# Side-chain swaps in a nanobody against a type VI secretion protein

The target is a type VI secretion protein from Acinetobacter sp. C16S1.

Target sequence: MICILSFIFLTTACHAKSYNLTQEQMQIKNFGFSYCLTKFNSKPLSDEASKAMGGYFQKGNHDENAYKNIKEFINNYVVNDNNVYKDTNDKSILMTCLDLYNLKEYNDIVKKQDKFIFR

Starting nanobody, numbered sequentially along its chain: QVQLVESGGGLVQAGGSLRLSCAASGSISGIDSVGWYRQAPGKERELVAAIYSSSGDTYYADSVKGRFTISRDNAKNTVYLQMNSLKPEDTAVYYCAAIDLDLVKRYWGQGTQVTVSS

Predicted starting complex, target first:
């Protein structure tokens, strides 16, 4: 990651550079996004999401514990998100999962799984 | 636990064909897909082809599209990989793996050697 050094904007520029992920990190990140989408109430949509989840799991090179950690993070995220939006009762599963996909904390937990890469 | 046994490997000349078999026994409930992987000496394992249990949908790596075909015989609990137009670059140990997405688990066979001579 390249930080753009400016005495006025140093901290902002450094935070903006944290989102470059390796191919292995992207595979498990997309596994997790697909897992999130399996939570659709519509069976055709959740079935399609399950196929994507399986595909990214098959392509990935992390140990099974990494995938369990990602699923646990997402399960906790979804519970917390529901508590925030319960008064509106309108937030779509797709929006919830896209918010997760763009979340800094999600990228951070994804990167932490590198210790489970095998080969 | 599911057990997988690969067979059908061997030595074949370039341009030839082989058919690999992956026979499953034990507890097969909960298996979402079966895939064929290969690993050449000094290289990383790569997914070659997969078949999904419920839909029968298939996946192929670009390097084998049009040459390899994955299929399933549910009566025999066996997944096949038909490998046509073989190239020396296809030389590897071929492994089948069964995937349980609920447990997030891969179950591997012991592998079968495929050697393609030029």
């Amino acid at each position: 990651m390249i930080c753009i050094l400016s005495f006025i904007f140093l901290t902002t520029a450094c935070h903006a550079k944290s989102y470059n992920l390796t191919q292995e990190q992207m595979q498990i990140k997309n596994f997790g996004f697909s897992y999130c989408l399996t939570k659709f109430n519509s069976k055709p949509l959740s079935d399609e999401a399950s196929k994507a989840m399986g595909g990214y799991f098959q392509k990935g090179n992390h140990d099974e514990n990494a995938y369990k950690n990602i699923k646990e993070f997402i399960n906790n995220y979804v519970v917390n998100d529901n508590n925030v939006y319960k008064d509106t009762n309108d937030k779509s599963i797709l929006m919830t999962c896209l918010d997760l996909y763009n979340l800094k904390e999600y990228n951070d937990i994804v990167k932490k799984q590198d210790k489970f890469i095998f080969r | 636990q599911v057990q997988l046994v690969e067979s059908g490997g061997g030595l074949v000349q370039a341009g030839g064909s082989l058919r690999l078999s992956c026979a499953a026994s034990g507890s097969i409930s909960g298996i979402d897909s079966v895939g064929w992987y290969r690993q050449a000496p000094g290289k990383e394992r790569e997914l070659v082809a997969a078949i999904y249990s419920s839909s029968g949908d298939t996946y192929y790596a670009d390097s084998v599209k049009g040459r390899f075909t994955i299929s399933r015989d549910n009566a025999k609990n066996t997944v096949y990989l038909q490998m046509n137009s073989l190239k020396p670059e296809d030389t590897a140990v071929y492994y089948c793996a069964a995937i349980d997405l609920d447990l997030v688990k891969r179950y591997w066979g012991q592998g079968t050697q495929v050697t393609v001579s030029s």

All structures and binding outcomes here are predictions from modelled interfaces, not measurements.

## D57→Y

Q: Binder D57, in CDR2, forms a salt bridge with target K51. What happens with tyrosine there?

A: Predicted affinity is about the same, so the parent sequence stays. Y57 makes no lasting contact, suggesting that the salt bridge contributes little here.

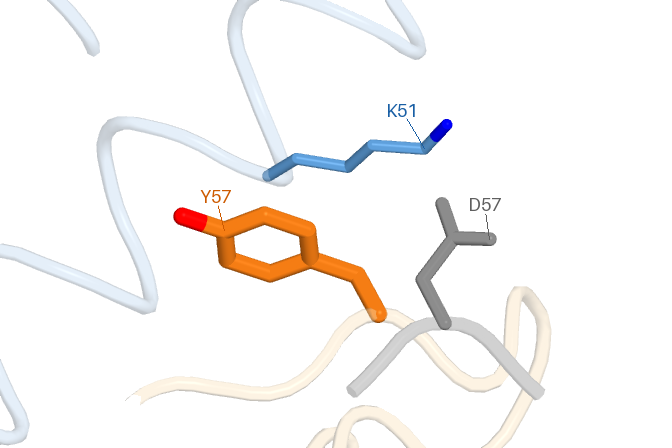
D57→Y beside target K51, with the old side chain gray, the new one orange and the target blue. Here and below, any dashes link polar atoms that lie close in one sampled model; the text counts only contacts that most of the models share.

## D32→H and L101→V

Q: Binder D32 in CDR1 has no stable target contact, while L101 in CDR3 rests against target M53, G54 and F57. How do histidine and valine, respectively, fare?

A: The modelled interface improves, and this design becomes the parent sequence. H32 hydrogen-bonds to the backbone of target S50 and meets K51 and G54, while V101 keeps M53 and G54. The CDR1 foothold may help, but neither swap is tested alone.

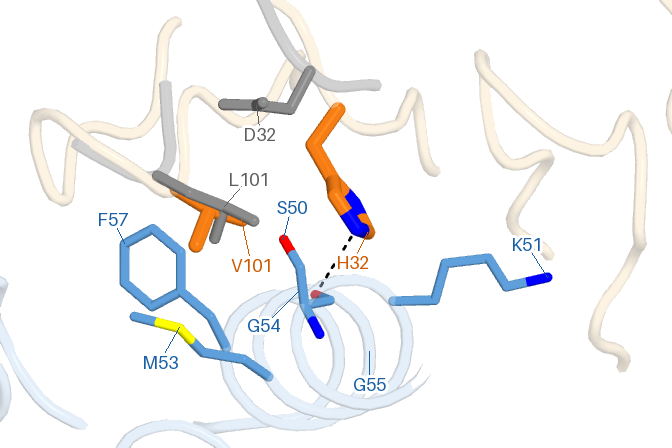
D32→H and L101→V with target S50, K51, M53, G54, G55 and F57.

## A50→S

Q: Binder A50 in CDR2 lies against target Q58. What does serine's added hydroxyl do?

A: Predicted affinity increases, and the swap is kept. Serine hydrogen-bonds to Q58, probably suiting that amide better than a methyl group does. Elsewhere, binder Y52 and D57 gain contacts with target K51, while binder R45 leaves target F118.

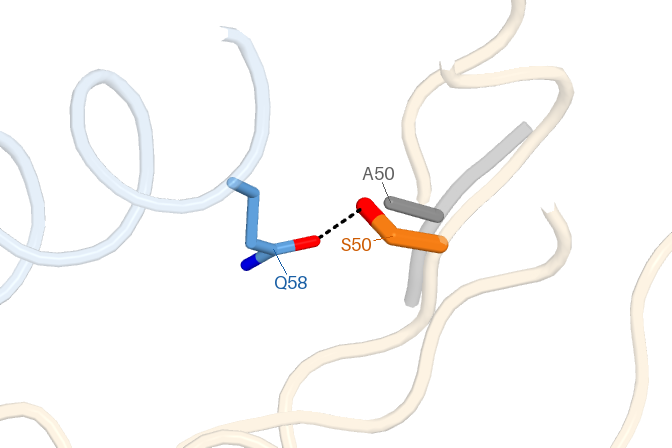
A50→S with target Q58.

## K105→R

Q: Binder K105 in CDR3 only grazes target F57 and E64. Does arginine change anything?

A: The design is level by the score, so lysine stays. R105 forms a salt bridge with E64, whose benefit may be offset by the cost of shedding water.

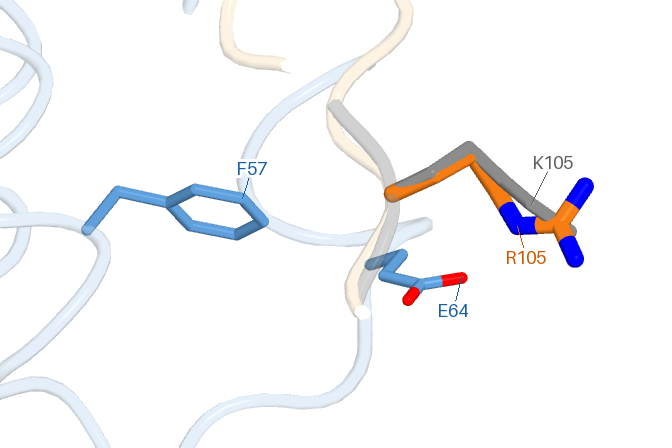
K105→R with target F57 and E64.

## I99→L and V101→P

Q: In the binder's CDR3, I99 contacts target F57 and Q58, and V101 touches M53. What follows from leucine at 99 and proline at 101?

A: The modelled interface deteriorates, and the pair is dropped. L99 keeps the same partners, but P101 has no steady one. Binder L103 now meets target M53 and G54, and binder R106 loses a backbone hydrogen bond to target E64. Proline may reshape the loop, though the swaps' effects cannot be separated.

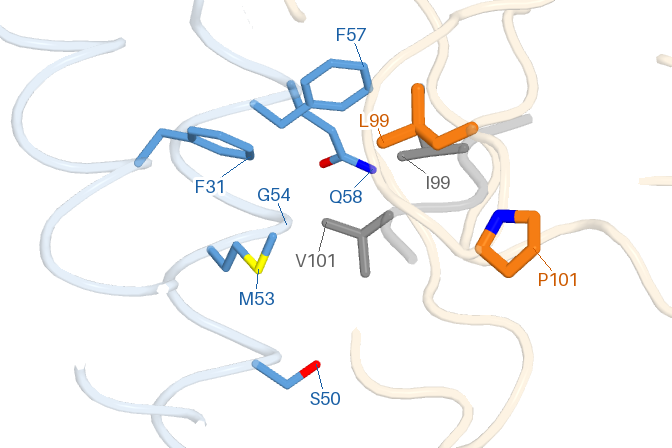
I99→L and V101→P with target M53, G54, F57, Q58 and neighbours.

## K105→N

Q: Suppose binder K105, with its light touch on target F57 and E64, becomes the shorter, neutral asparagine?

A: Predicted affinity decreases sharply, and the parent sequence stands. No reliable binding arrangement emerges. Since arginine is tolerated, length or positive charge may matter more than lysine's sparse contacts suggest.

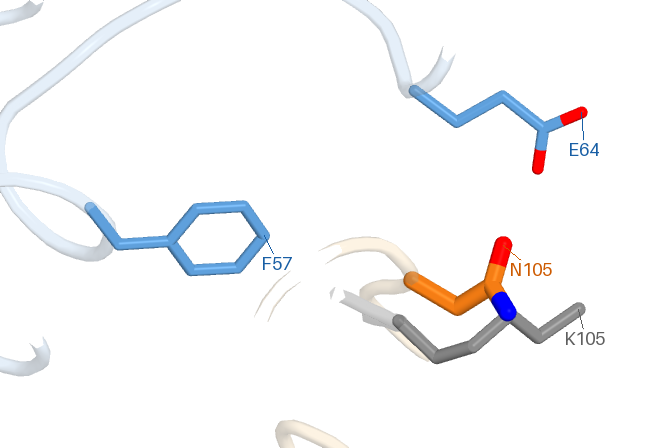
K105→N with target F57 and E64.

## R106→E

Q: Binder R106 in CDR3 lies against target F57, hydrogen-bonds to the backbones of F57, G60 and H62, and has a backbone hydrogen bond with E64. What does glutamate do here?

A: This design is far inferior by the score and is discarded. The nanobody cannot be placed with confidence. Arginine can donate hydrogen bonds to backbone carbonyls and glutamate's side chain cannot, which probably removes an anchor.

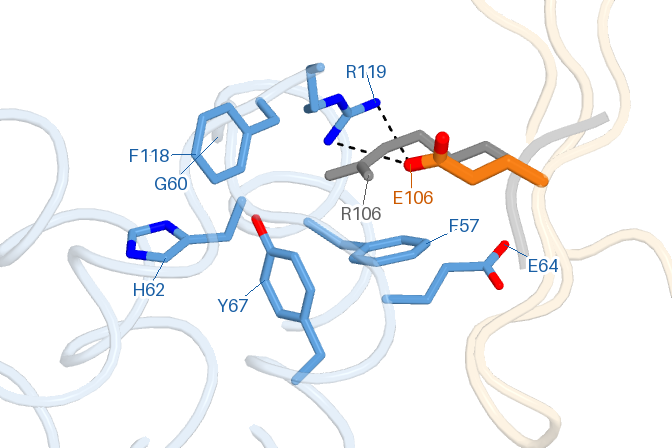
R106→E with target F57, G60, H62, E64 and neighbours.

## D100→A, D102→W and R106→N

Q: In CDR3, binder D100 brushes target F57, D102 has a backbone hydrogen bond to target K71, and R106 holds the target backbone around G60. What if they become alanine, tryptophan and asparagine?

A: Predicted affinity decreases greatly, so none is kept. The binding geometry is uncertain. Asparagine may be too short to replace arginine, but any of the swaps could contribute.

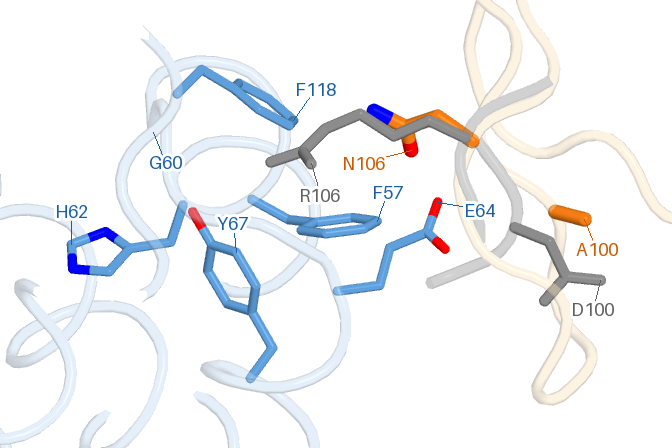
R106→N and D100→A, laid onto the earlier design's pose, with target F57, G60, H62 and neighbours.

## V104→Y

Q: Binder V104 in CDR3 sits against target F57 and Y67. How does tyrosine fare beside these rings?

A: It is inferior by the score, and valine stays. Y104 also reaches target F31, E64, K68 and K71, hydrogen-bonding to the last. However, binder D102 and R106 lose their backbone hydrogen bonds to K71 and E64, so the bulky ring may displace the loop.

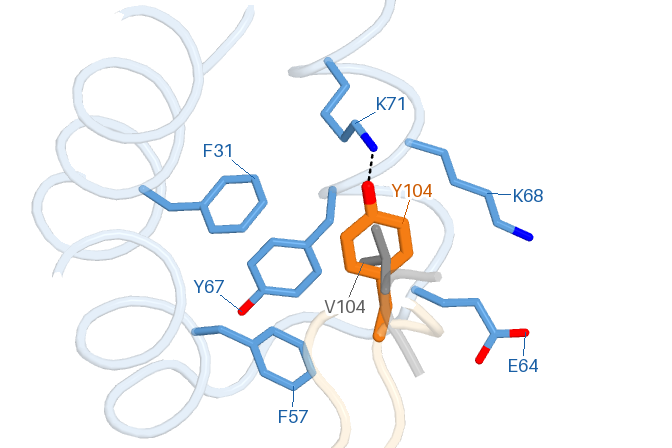
V104→Y with target F31, F57, E64, Y67, K68 and K71.

## Y59→F

Q: Binder Y59 in CDR2 leans on target K59. What happens when phenylalanine removes its hydroxyl?

A: Predicted affinity is essentially unchanged, and the parent sequence is retained. F59 still meets K59, suggesting that the ring supplies this contact.

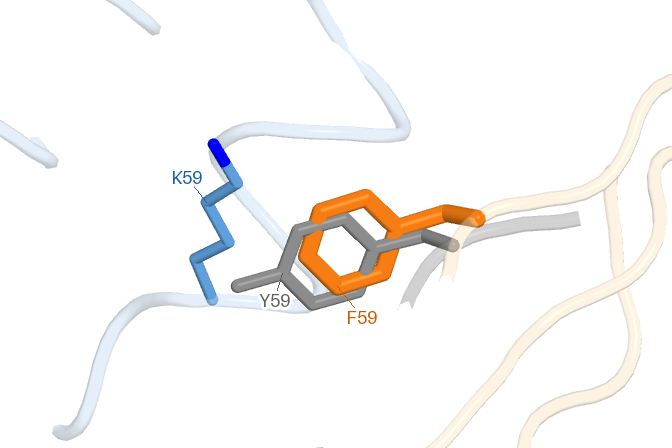
Y59→F with target K59.

## Y52→F, I99→L and V104→G

Q: Binder Y52 in CDR2 touches target K51 and hydrogen-bonds to its backbone. Binder I99 meets target F57 and Q58, and V104 meets F57 and Y67. What do phenylalanine, leucine and glycine do together?

A: The modelled interface improves, and all three enter the parent sequence. F52 rests on target G54, L99 keeps its partners, and G104 only skims the surface. Binder K105 settles against target E64, although binder S33 and R106 lose hydrogen bonds to Q58 and E64. The loops may seat more comfortably, but no single swap can take the credit.

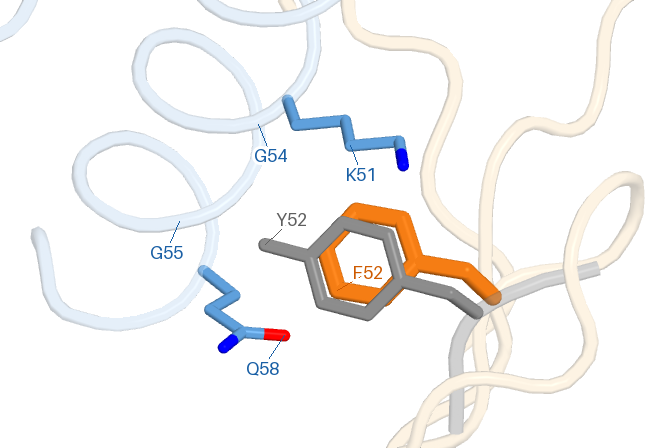
Y52→F with target K51, G54, G55 and Q58.

## V101→F

Q: Binder V101 now touches target M53, G54 and F57. Does the larger phenylalanine make a difference?

A: The score hardly moves, so valine remains. F101 keeps G54 and F57 but loses M53, so the added bulk apparently offers no net benefit.

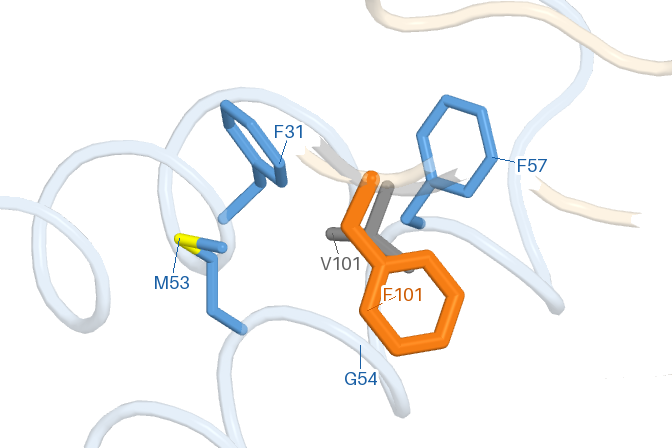
V101→F with target F31, M53, G54 and F57.

## D100→E

Q: Binder D100 makes only glancing contact with target F57. What about glutamate, with the same charge and an extra methylene?

A: The modelled interface deteriorates severely, and the swap is rejected. E100 has no persistent target contact, so the contacts do not explain the loss. Aspartate may help shape CDR3.

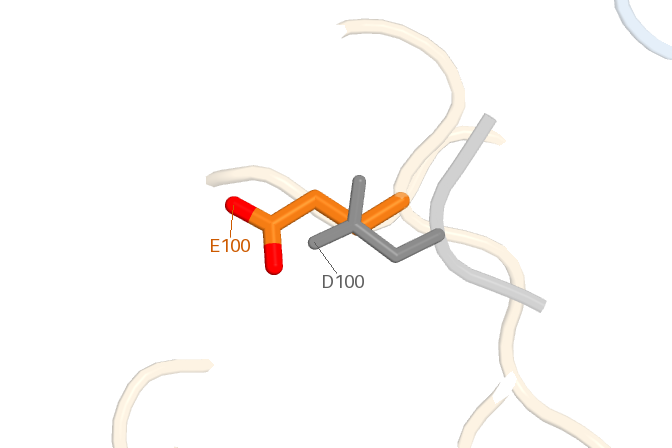
D100→E, with no target residue near enough to draw.

## V101→L and D102→T

Q: Binder V101 covers target M53, G54 and F57, and D102 has its backbone hydrogen bond to target K71. How do leucine and threonine compare?

A: The pair is far inferior by the score and is not kept. Those contacts all persist, and L101 adds a backbone hydrogen bond to K71. The contacts leave the drop unexplained, and neither swap can be singled out.

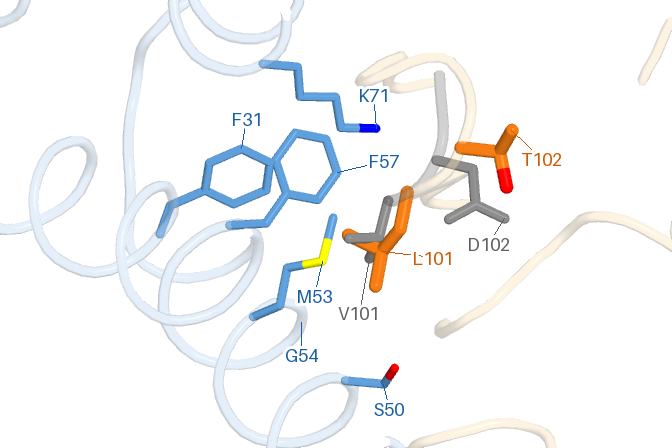
V101→L and D102→T with target M53, G54, F57, K71 and neighbours.

## L99→I

Q: Binder L99 lies against target F57 and Q58. What if it returns to isoleucine?

A: Predicted affinity decreases steeply, so leucine stays. I99 keeps F57 but loses Q58. Isoleucine reaches both in earlier designs, so the preference for leucine's branching probably depends on the surrounding swaps.

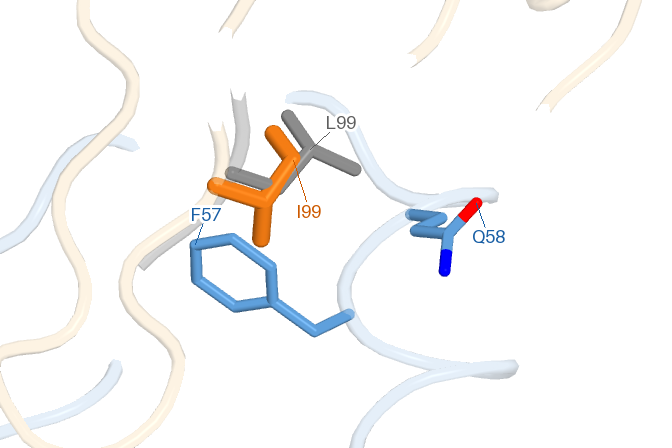
L99→I with target F57 and Q58.

## S33→I

Q: Binder S33 in CDR1 now scarcely reaches target Q58. What does isoleucine do in its place?

A: The design is superior by the score, and the swap is kept. I33 rests on target G54, where the absence of a side chain probably leaves room for a nonpolar group against the helix.

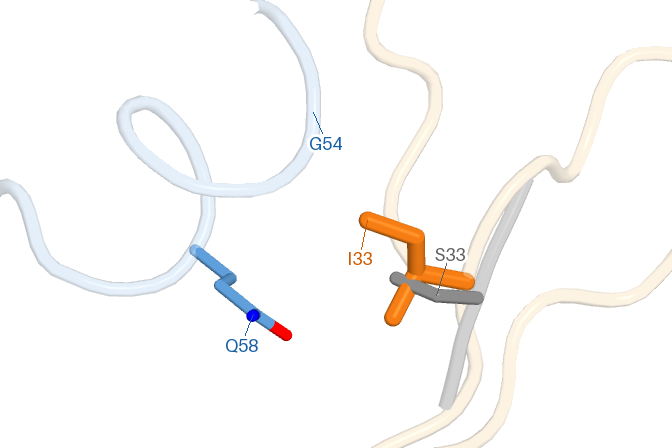
S33→I with target G54 and Q58.

## What this target wants from a binder

The best design carries D32→H, S33→I, A50→S, Y52→F, I99→L, L101→V and V104→G. It is far superior to the start by the score, with a confidently predicted interface.

Final sequence: QVQLVESGGGLVQAGGSLRLSCAASGSISGIHIVGWYRQAPGKERELVASIFSSSGDTYYADSVKGRFTISRDNAKNTVYLQMNSLKPEDTAVYYCAALDVDLGKRYWGQGTQVTVSS

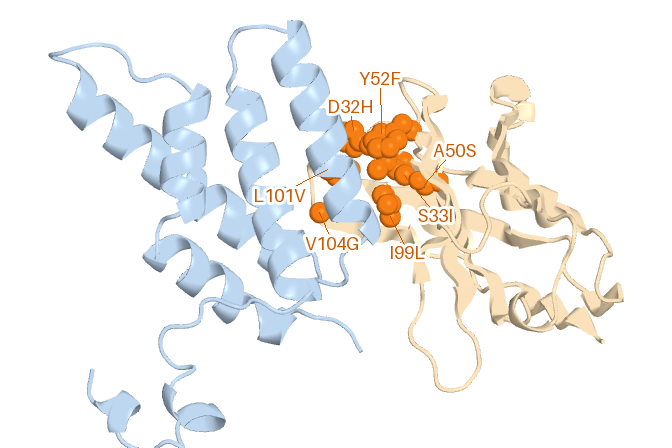
The whole final complex, with the target pale blue, the binder pale orange and the changed side chains as orange spheres.

The predictions favor nonpolar cover for the target helix around G54 and F57, supplied by binder I33, F52, L99 and V101. Target Q58 suits hydrogen-bonding partners: binder S50, with framework Y37 holding its backbone. Binder R106 appears to anchor the target backbone at F57, G60 and H62.

On the binder, the predictions also favor a long, positive side chain at 105 and aspartate at 100, and accept either tyrosine or phenylalanine at 59. They disfavor glutamate at 100 or 106, asparagine at 105, a bulky tyrosine at 104 and, in the later background, isoleucine at 99. Proline at 101 and replacements of D102 also warrant caution, though each appears only alongside other swaps.